The target is a putative gamma-glutamylcyclotransferase from Dikarya.

Target sequence: MAKQAAVPRPLFIYGTLRALPLLAWALTGDPSNTSVVARLTRPAKVYGYARYSLKGFDYPAVIKHPDASSSVDGYLLDLETVSQRKKLDDFEGETYKVTPALVELQVGSTVEADIYLWDGDIEGLSEEPWELDTFVKERLEDWIDLFEGMELVGEDSDTI

Starting minibinder: MIKINVRMSEEKQDELLEFFKRYGLDLTREELVELVQHVVKKIGLKNQMFNVREIKEFIGRFRKALRELQAEGVIPKEYKLK

Predicted structure:
């Protein structure tokens, strides 16, 4: 019998990976696979956090916020494989710390998941709002063009 | 040894080698591949390639990562880092 693969914890995404072409590229290597990856997402929020722009970067940061009602909108991402999770962890890097969080789904239920919290310099945070629509309109095409011809690896066996 | 986290086509590798050469980083193809793999693991792919608005800062972070990886033994000591 083949070994049972572990299912990774769900992941709350709040930034650039909410752009489906980028998520599709990150998980599959093909930004056109948007319908495939959309099935893994559910609209969600986290409370007790705030999202900030990062000076000089196209992507945001989230940190804990003292106001318990402060919220961040995003997706709960139900990953199917450890390889998918490794790809996203590699994409985000070590400047974000993976942290447990309680995620509220749009339909009202609550899920235990992971969130990428900013673990870099606080001086880089900006009070300017970070907007997904602005990223999609102004930057997404350049990101997808840059990643043309590249693919995250994940698990070694996936490359055949 | 650092596991491979990013696979790049030969065309993309040529594009990146030319990009870095314009800014003073004269890498071999092998150096580029190893570097991208280690930097992806260390600071993430999205941090590397999308701060192009401040070319000097990007190159500086990249060179710092190269020196740290050389000190850690990932990049051979005989490579001269510019």
């Amino acid at each position: 019998m083949a070994k049972q693969a572990a299912v990774p914890r769900p992941l709350f995404i709040y930034g650039t990976l909410r752009a489906l072409p980028l998520l599709a590229w990150a998980l599959t290597g093909d930004p056109s696979n948007t319908s495939v990856v959309a099935r893994l997402t559910r609209p969600a929020k986290v409370y007790g956090y705030a999202r900030y722009s990062l000076k000089g970067f196209d992507y945001p940061a989230v940190i804990k916020h003292p106001d318990a009602s402060s919220s961040v909108d995003g997706y709960l991402l139900d990953l199917e494989t450890v390889s998918q999770r490794k790809k996203l962890d590699d994409f985000e890097g070590e400047t974000y710390k993976v942290t447990p969080a309680l995620v509220e789904l749009q339909v009202g239920s609550t899920v235990e998941a992971d969130i990428y919290l900013w673990d870099g310099d606080i001086e880089g945070l900006s009070e300017e709002p970070w907007e997904l629509d602005t990223f999609v309109k102004e930057r997404l095409e350049d990101w997808i063009d840059l990643f043309e011809g590249m693919e995250l690896v994940g698990e070694d066996s996936d490359t055949i | 040894m650092i596991k491979i986290n990013v696979r790049m086509s030969e065309e993309k590798q040529d594009e990146l080698l030319e990009f870095f050469k314009r800014y003073g980083l004269d890498l071999t193809r092998e150096e580029l591949v190893e570097l991208v793999q280690h930097v992806v693991k260390k600071i993430g792919l999205k941090n590397q390639m999308f701060n192009v608005r401040e070319i000097k800062e990007f190159i500086g972070r990249f060179r710092k990562a190269l020196r740290e990886l050389q000190a850690e033994g990932v990049i051979p000591k005989e490579y001269k880092l510019k």

All structures and binding outcomes here are computed predictions, and none has been tested by experiment.

What happens when the binder takes V33I and N47D? Predicted affinity decreases. N47, in the binder's third helix, hydrogen-bonds to target Y59, whereas D47 has no lasting contact and the binder shifts. Aspartate adds a charge and cannot donate a hydrogen bond as asparagine does, which may matter here. Position 33, in the second helix, has no stable target partner either way. The starting design remains the parent.

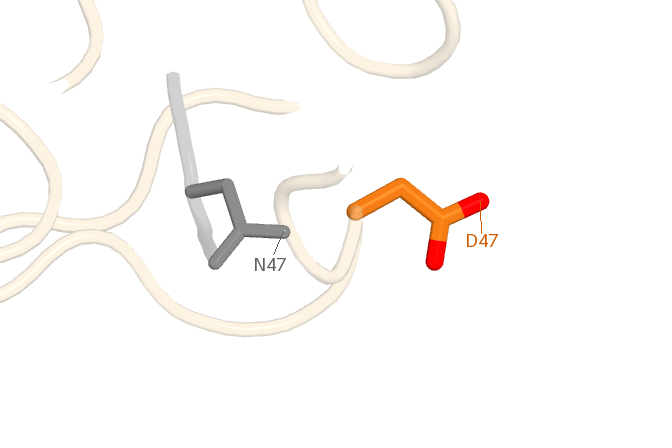
N47D, with the old binder laid onto the new pose, the old side chain gray and the new one orange; target residues, blue in close-ups, are too distant to be drawn here. In every panel, a dashed line is a polar contact in that particular model; a bond that most other predictions lack is treated as absent in the text.

How do the loop swaps I4K, I55G and F58P fare? Together they are predicted to strengthen binding. Binder I4 only grazes target V153, while K4 makes a backbone hydrogen bond with target K86. Positions 55 and 58 have no persistent contact before or after. Glycine and proline may reshape their loop, and the binder does move, but no single swap can take the credit. This becomes the parent.

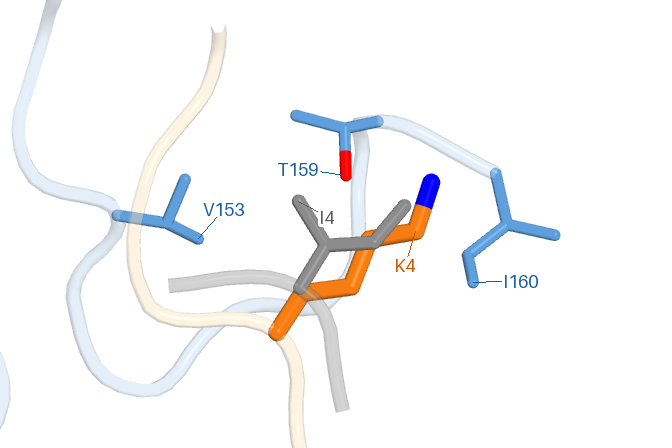
I4K, with target V153, T159 and I160.

What do V6P, K41F and L45M do? They are predicted to weaken binding sharply, leaving no reliable placement for the binder. In the parent, third-helix L45 nestles against target W25, F91, F147 and L152, and second-helix K41 pairs its backbone with target E94. V6 lies in the binder's strand, where proline would remove a backbone donor and could spoil pairing with the target. Any of these swaps could be responsible, and none is kept.

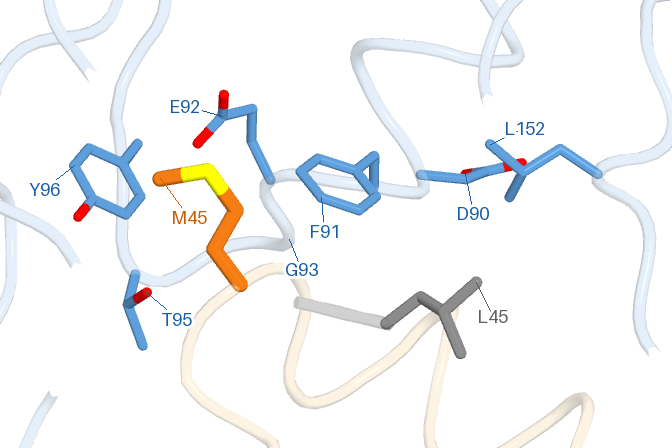
L45M laid onto the parent's pose, with target D90, F91, E92, Y96 and L152 among the residues shown.

And V6H with K46N? Predicted affinity decreases steeply, and no convincing complex emerges. Binder K46, in the third helix, lies against target Y59, F91, Y96 and W143, with a salt bridge to E92 and a hydrogen bond to Y96. Short, neutral asparagine seems ill suited to that job, though H6 may also disturb the strand beside target M150 to V153. The parent stands.

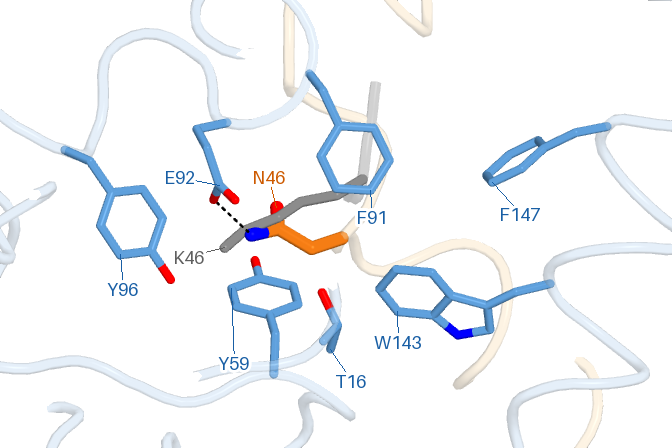
K46N among target Y59, F91, E92, Y96 and W143.

Where do K4E and R61K lead? The pair is predicted to boost binding. Binder E4 rests on target V153 instead of bonding to K86, which now hydrogen-bonds to binder N5. In the fourth helix, K61 gives up arginine's contact with target F57 and brushes T95 and W118. Binder M49 also gains target F147 and M150, so the benefit may be partly indirect. Both swaps carry forward.

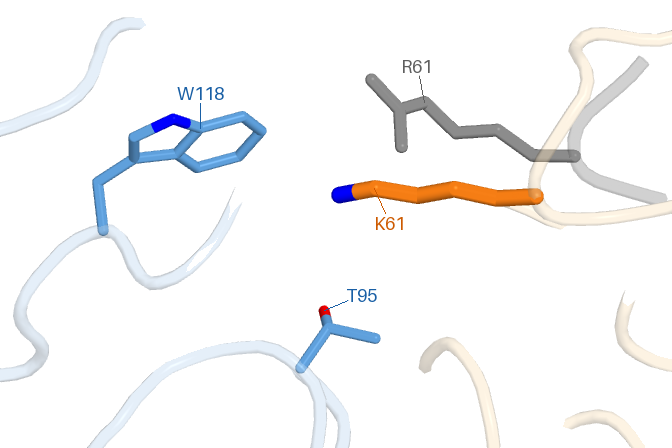
R61K near target T95 and W118, with the old binder laid onto the new pose.

What about K41H, F50K and I59L? This round is expected to hurt binding badly, and the binder cannot be placed with confidence. In the parent, K41 leans on target E94, loop residue I59 on F57, and third-helix F50 skims G56, D58, R139 and L146. A lysine near target R139 could be unwelcome, but the contacts do not identify the cause. All three are dropped.

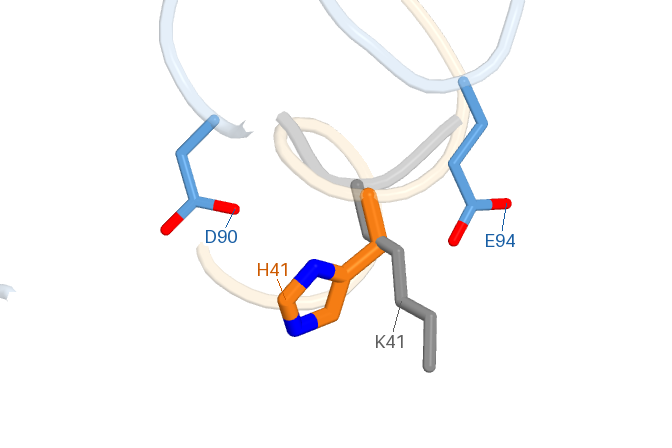
K41H laid onto the parent's pose, beside target D90 and E94.

How does the binder respond to E4V, L45F and K61Y? Its predicted affinity decreases greatly. Binder F45 keeps leucine's partners, Y61 reaches target F57, and V4 makes only glancing contact. Binder M49 gains neighbours, but N5 loses target K86 and D90, and binder N47 stops resting on Y59. Perhaps the larger ring at 45 fits only by displacing other parts of the interface. The parent is unchanged.

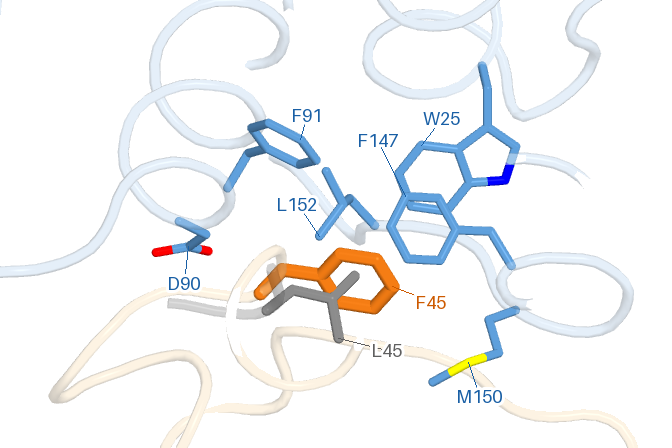
L45F with target W25, D90, F91, F147, M150 and L152.

What comes of trading lysine for arginine, in K3R and K41R? The swaps are predicted to diminish binding. Loop position 3 stays at the fringe of target E155, while R41 loosens the contact with E94. Binder K42 gains a backbone bond to target E94, but binder V6 and L45 both lose target M150. Keeping the charge evidently need not keep the packing, and the lysines stay.

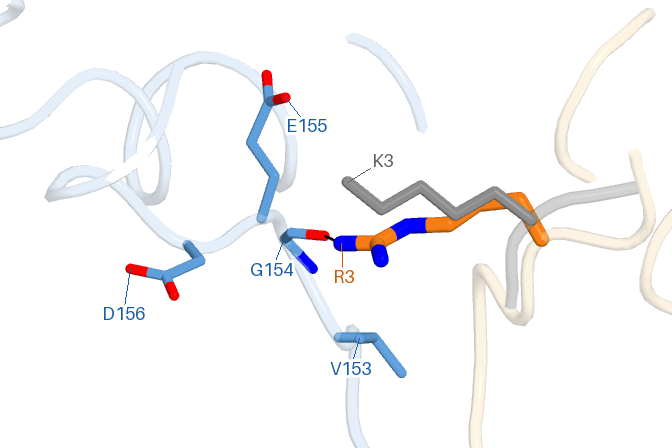
K3R alongside target V153, G154, E155 and D156.

What follows from R7W and K12I? Binding is predicted to weaken severely, with no trustworthy bound arrangement. On the binder's strand, R7 holds target E151 by both a backbone hydrogen bond and a salt bridge. First-helix K12 bonds to the backbone of target L146 and lies against M150. Tryptophan cannot supply that salt bridge, nor isoleucine that side-chain hydrogen bond, which plausibly explains the loss. Neither is retained.

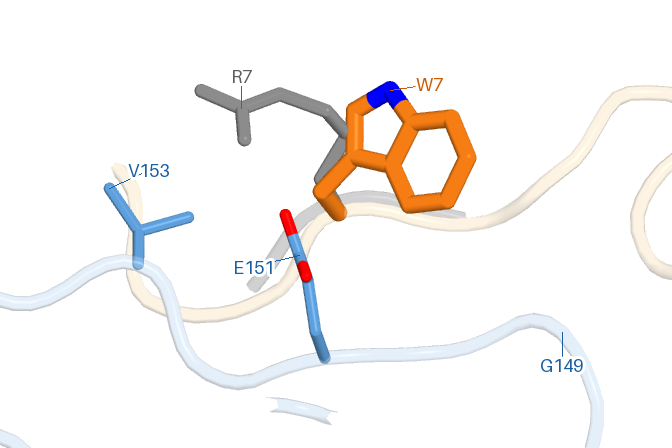
R7W with target G149, E151 and V153.

How do E4M, K41Y and G44T play out? Predicted affinity decreases markedly as the binder repositions. Its M4 meets target D90, F91 and L152, Y41 hydrogen-bonds to target E94, and loop residue 44 moves from beside target D90 to G93 over to F57. Meanwhile binder N5 loses target K86 and D90. The new contacts seem not to repay the rearrangement, and the loop may need glycine's flexibility. The parent stays.

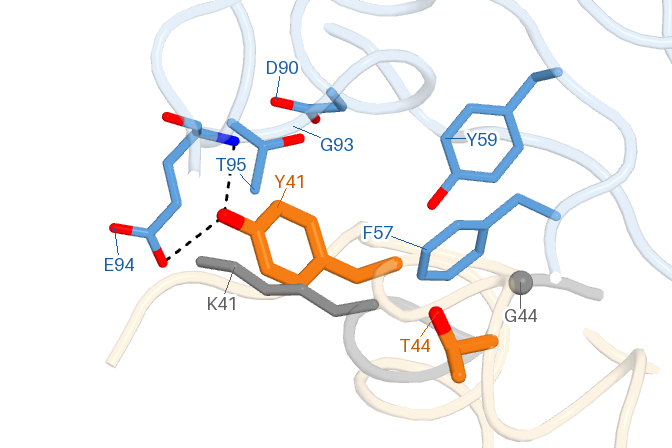
K41Y and G44T with target F57, Y59, D90, G93, E94 and T95, the old binder laid onto the new pose.

What is the effect of E4K with I59A? Predicted affinity increases. Back as lysine, binder position 4 only skims target K86 and V153, and A59 contacts target D121 where isoleucine met F57. Elsewhere, binder M49 gains target L146, F50 gains target Y59, and K56 bonds to the backbone of target G56. The smaller alanine may let its loop settle, although its effect is not isolated. Both swaps enter the parent.

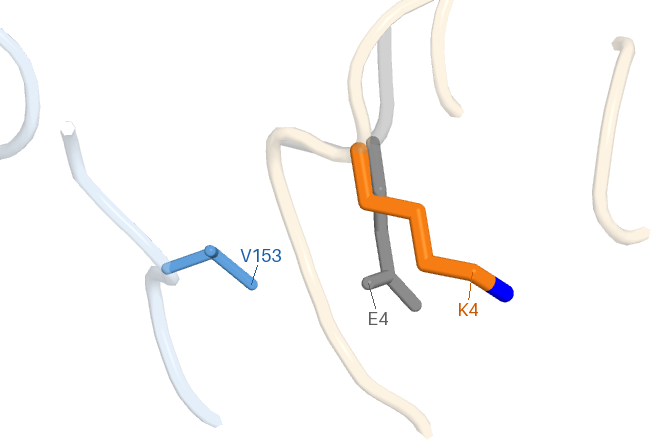
E4K beside target V153.

What happens with K12R and K46M? They are expected to hurt binding. Binder R12 keeps lysine's bonds to the target backbone at L146 and E148 and adds D145. M46 retains the aromatic neighbours but loses the salt bridge to target E92 and the hydrogen bond to Y96, while binder L45 loses its packing against F91. This suggests that the site values lysine's charged tip as well as its greasy stem. Both lysines remain.

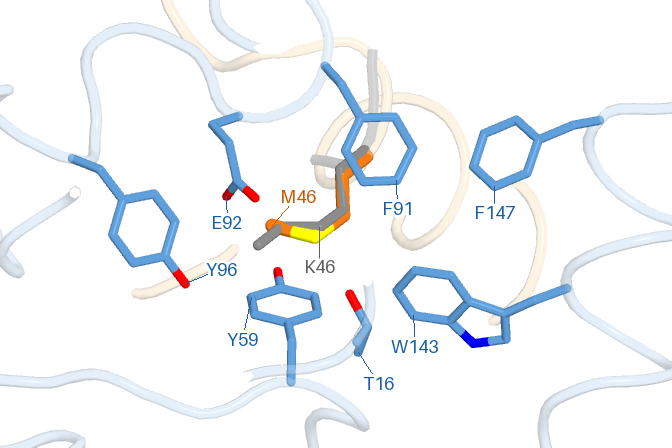
K46M surrounded by target Y59, F91, E92, Y96 and W143.

How about R7H, S9H and I43K? The trio is predicted to weaken binding. The binder's histidines preserve the backbone bonds to target E151 and G149, but the E151 salt bridge disappears. Second-helix position 43 remains marginal, near target E92 and T95. Binder V6 also loses target M150, and M49 loses target L146 and F147, so both charge pairing and packing may contribute. The swaps are set aside.

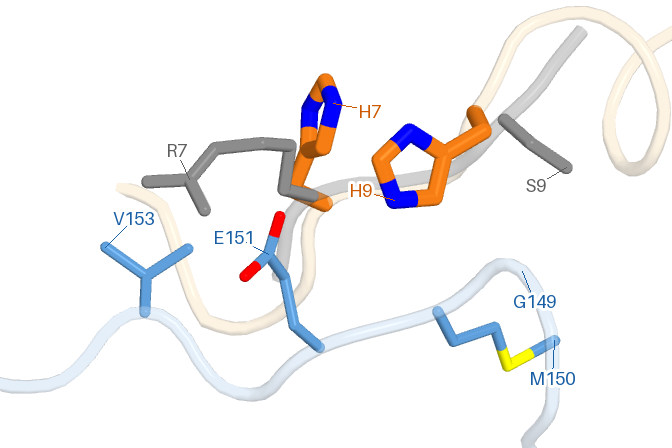
R7H and S9H along target G149, M150, E151 and V153.

What do F50R and K61T bring? Predicted affinity decreases. Binder F50 lies against target F57, D58, Y59 and W143; arginine keeps only F57 and adds a bond to the G56 backbone. Binder K61, by now resting on target T95 and bonding to the D119 backbone, gives way to a threonine with no lasting partner. A ring probably suits the aromatic patch better, and threonine may lack the reach. The parent holds.

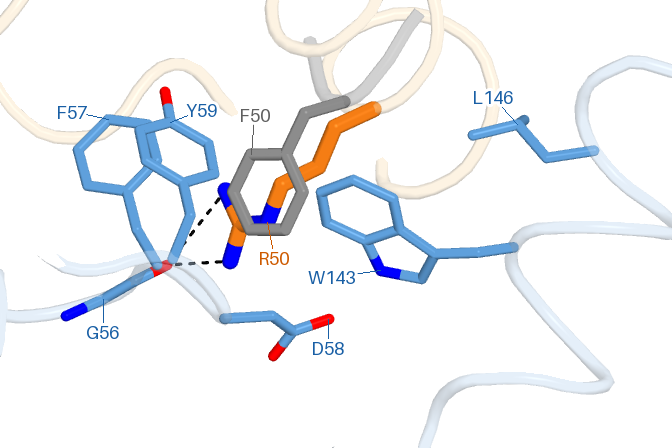
F50R with target G56, F57, D58, Y59, W143 and L146.

Where do M8L and K42G take the design? They are predicted to diminish binding substantially. Strand residue 8 contacts target M150 either way, but second-helix G42 loses the backbone bond to target E94. Binder K3, N5 and N47 also lose polar links to target E155, K86 and Y59, respectively. Glycine may loosen the helix, though a changed fit at position 8 could contribute too. Neither carries forward.

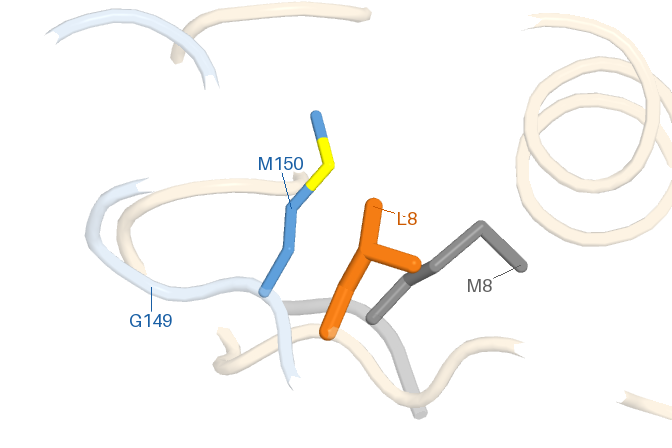
M8L next to target G149 and M150.

What results from K12L and K61I? A large decrease in affinity is predicted, and the binder finds no dependable position. In the parent, both lysines hydrogen-bond to the target's backbone, K12 at L146 and E148, and K61 at D119. Hydrocarbon side chains cannot do this, which is a likely reason, though the two effects are not separated. The parent keeps its lysines.

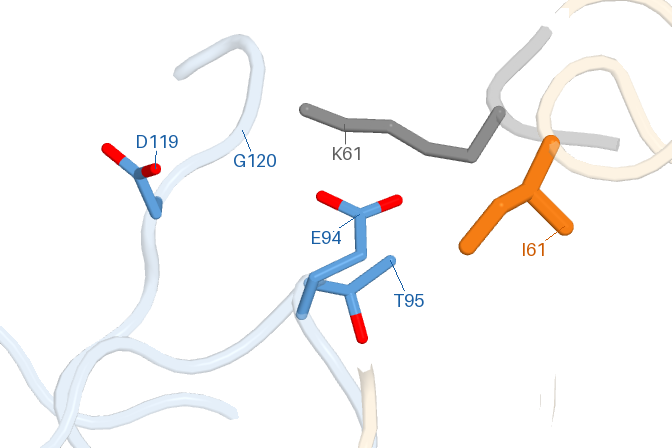
K61I laid onto the parent's pose, near target E94, T95, D119 and G120.

How does the third helix take M49E and E54S? These swaps are expected to hurt binding greatly. Binder M49 covers target L146, F147 and M150, and E54 forms a salt bridge with target R139; neither replacement holds a contact. The binder shifts, and its R53 pairs with target D145 and E148. That apparently cannot offset losing the R139 bridge and offering a charge to a nonpolar patch. Both swaps are discarded.

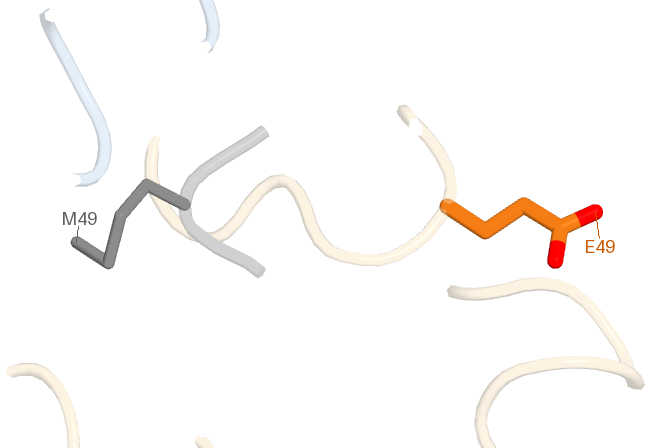
M49E, with the old binder laid onto the new pose and no target residue near enough to draw.

And what of G44L with M49F? Predicted affinity decreases sharply. The binder moves, and its L44 leaves the target's D90 to G93 stretch to graze L146. F49 keeps only target L146 of methionine's partners, while binder L45 loses target W25 and V40 loses target D90. Added bulk at either position may prevent the original fit, even though it is hydrophobic. The parent is retained.

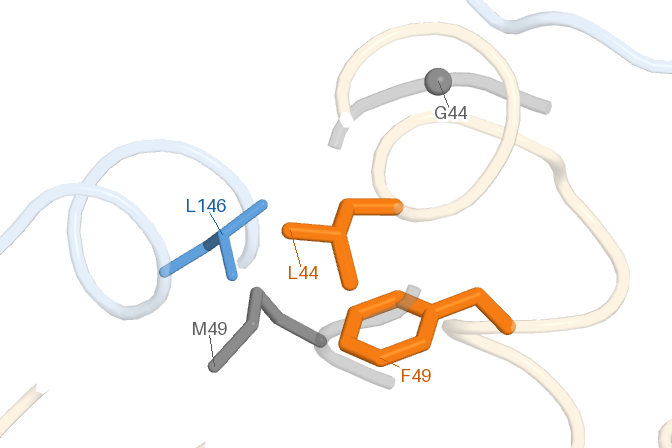
M49F and G44L with target L146, the old binder laid onto the new pose.

The best design overall carries I4K, I55G, F58P, I59A and R61K. It has a confidently modelled interface and is predicted to bind far better than the start.

Final sequence: MIKKNVRMSEEKQDELLEFFKRYGLDLTREELVELVQHVVKKIGLKNQMFNVREGKEPAGKFRKALRELQAEGVIPKEYKLK

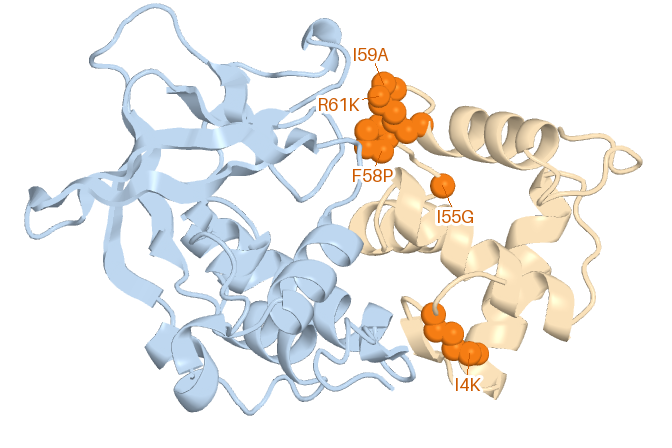
The whole final complex, with the target pale blue, the binder pale orange and side chains that differ from the start as orange spheres.

What, then, does this target want? Since every round combines swaps, the preferences at single positions are inferences. The predictions favor a binder whose third helix carries the core: leucine at 45 against target W25, F91 and F147, lysine at 46 reaching past aromatic rings to target E92, flexible methionine at 49 on target L146, F147 and M150, and phenylalanine at 50 by target F57, Y59 and W143. Binder N47 adds hydrogen bonding to target Y59 and T95, and an acid at 54 meets target R139.

Around that core, they favor backbone pairing of binder positions 5, 7 and 9 with target V153, E151 and G149, arginine at 7 for the E151 salt bridge, and lysines at 12 and 61 to bond with the target's backbone. Compact loop residues accompany the predicted gains, with binder P58 ending up against target F57, Y59 and W118. The predictions argue against proline in the binder's strand, glycine at 42, extra bulk at 44 or 45, charge at 49 or 50, and nonpolar replacements for the charged side chains at 7, 12, 46 and 61.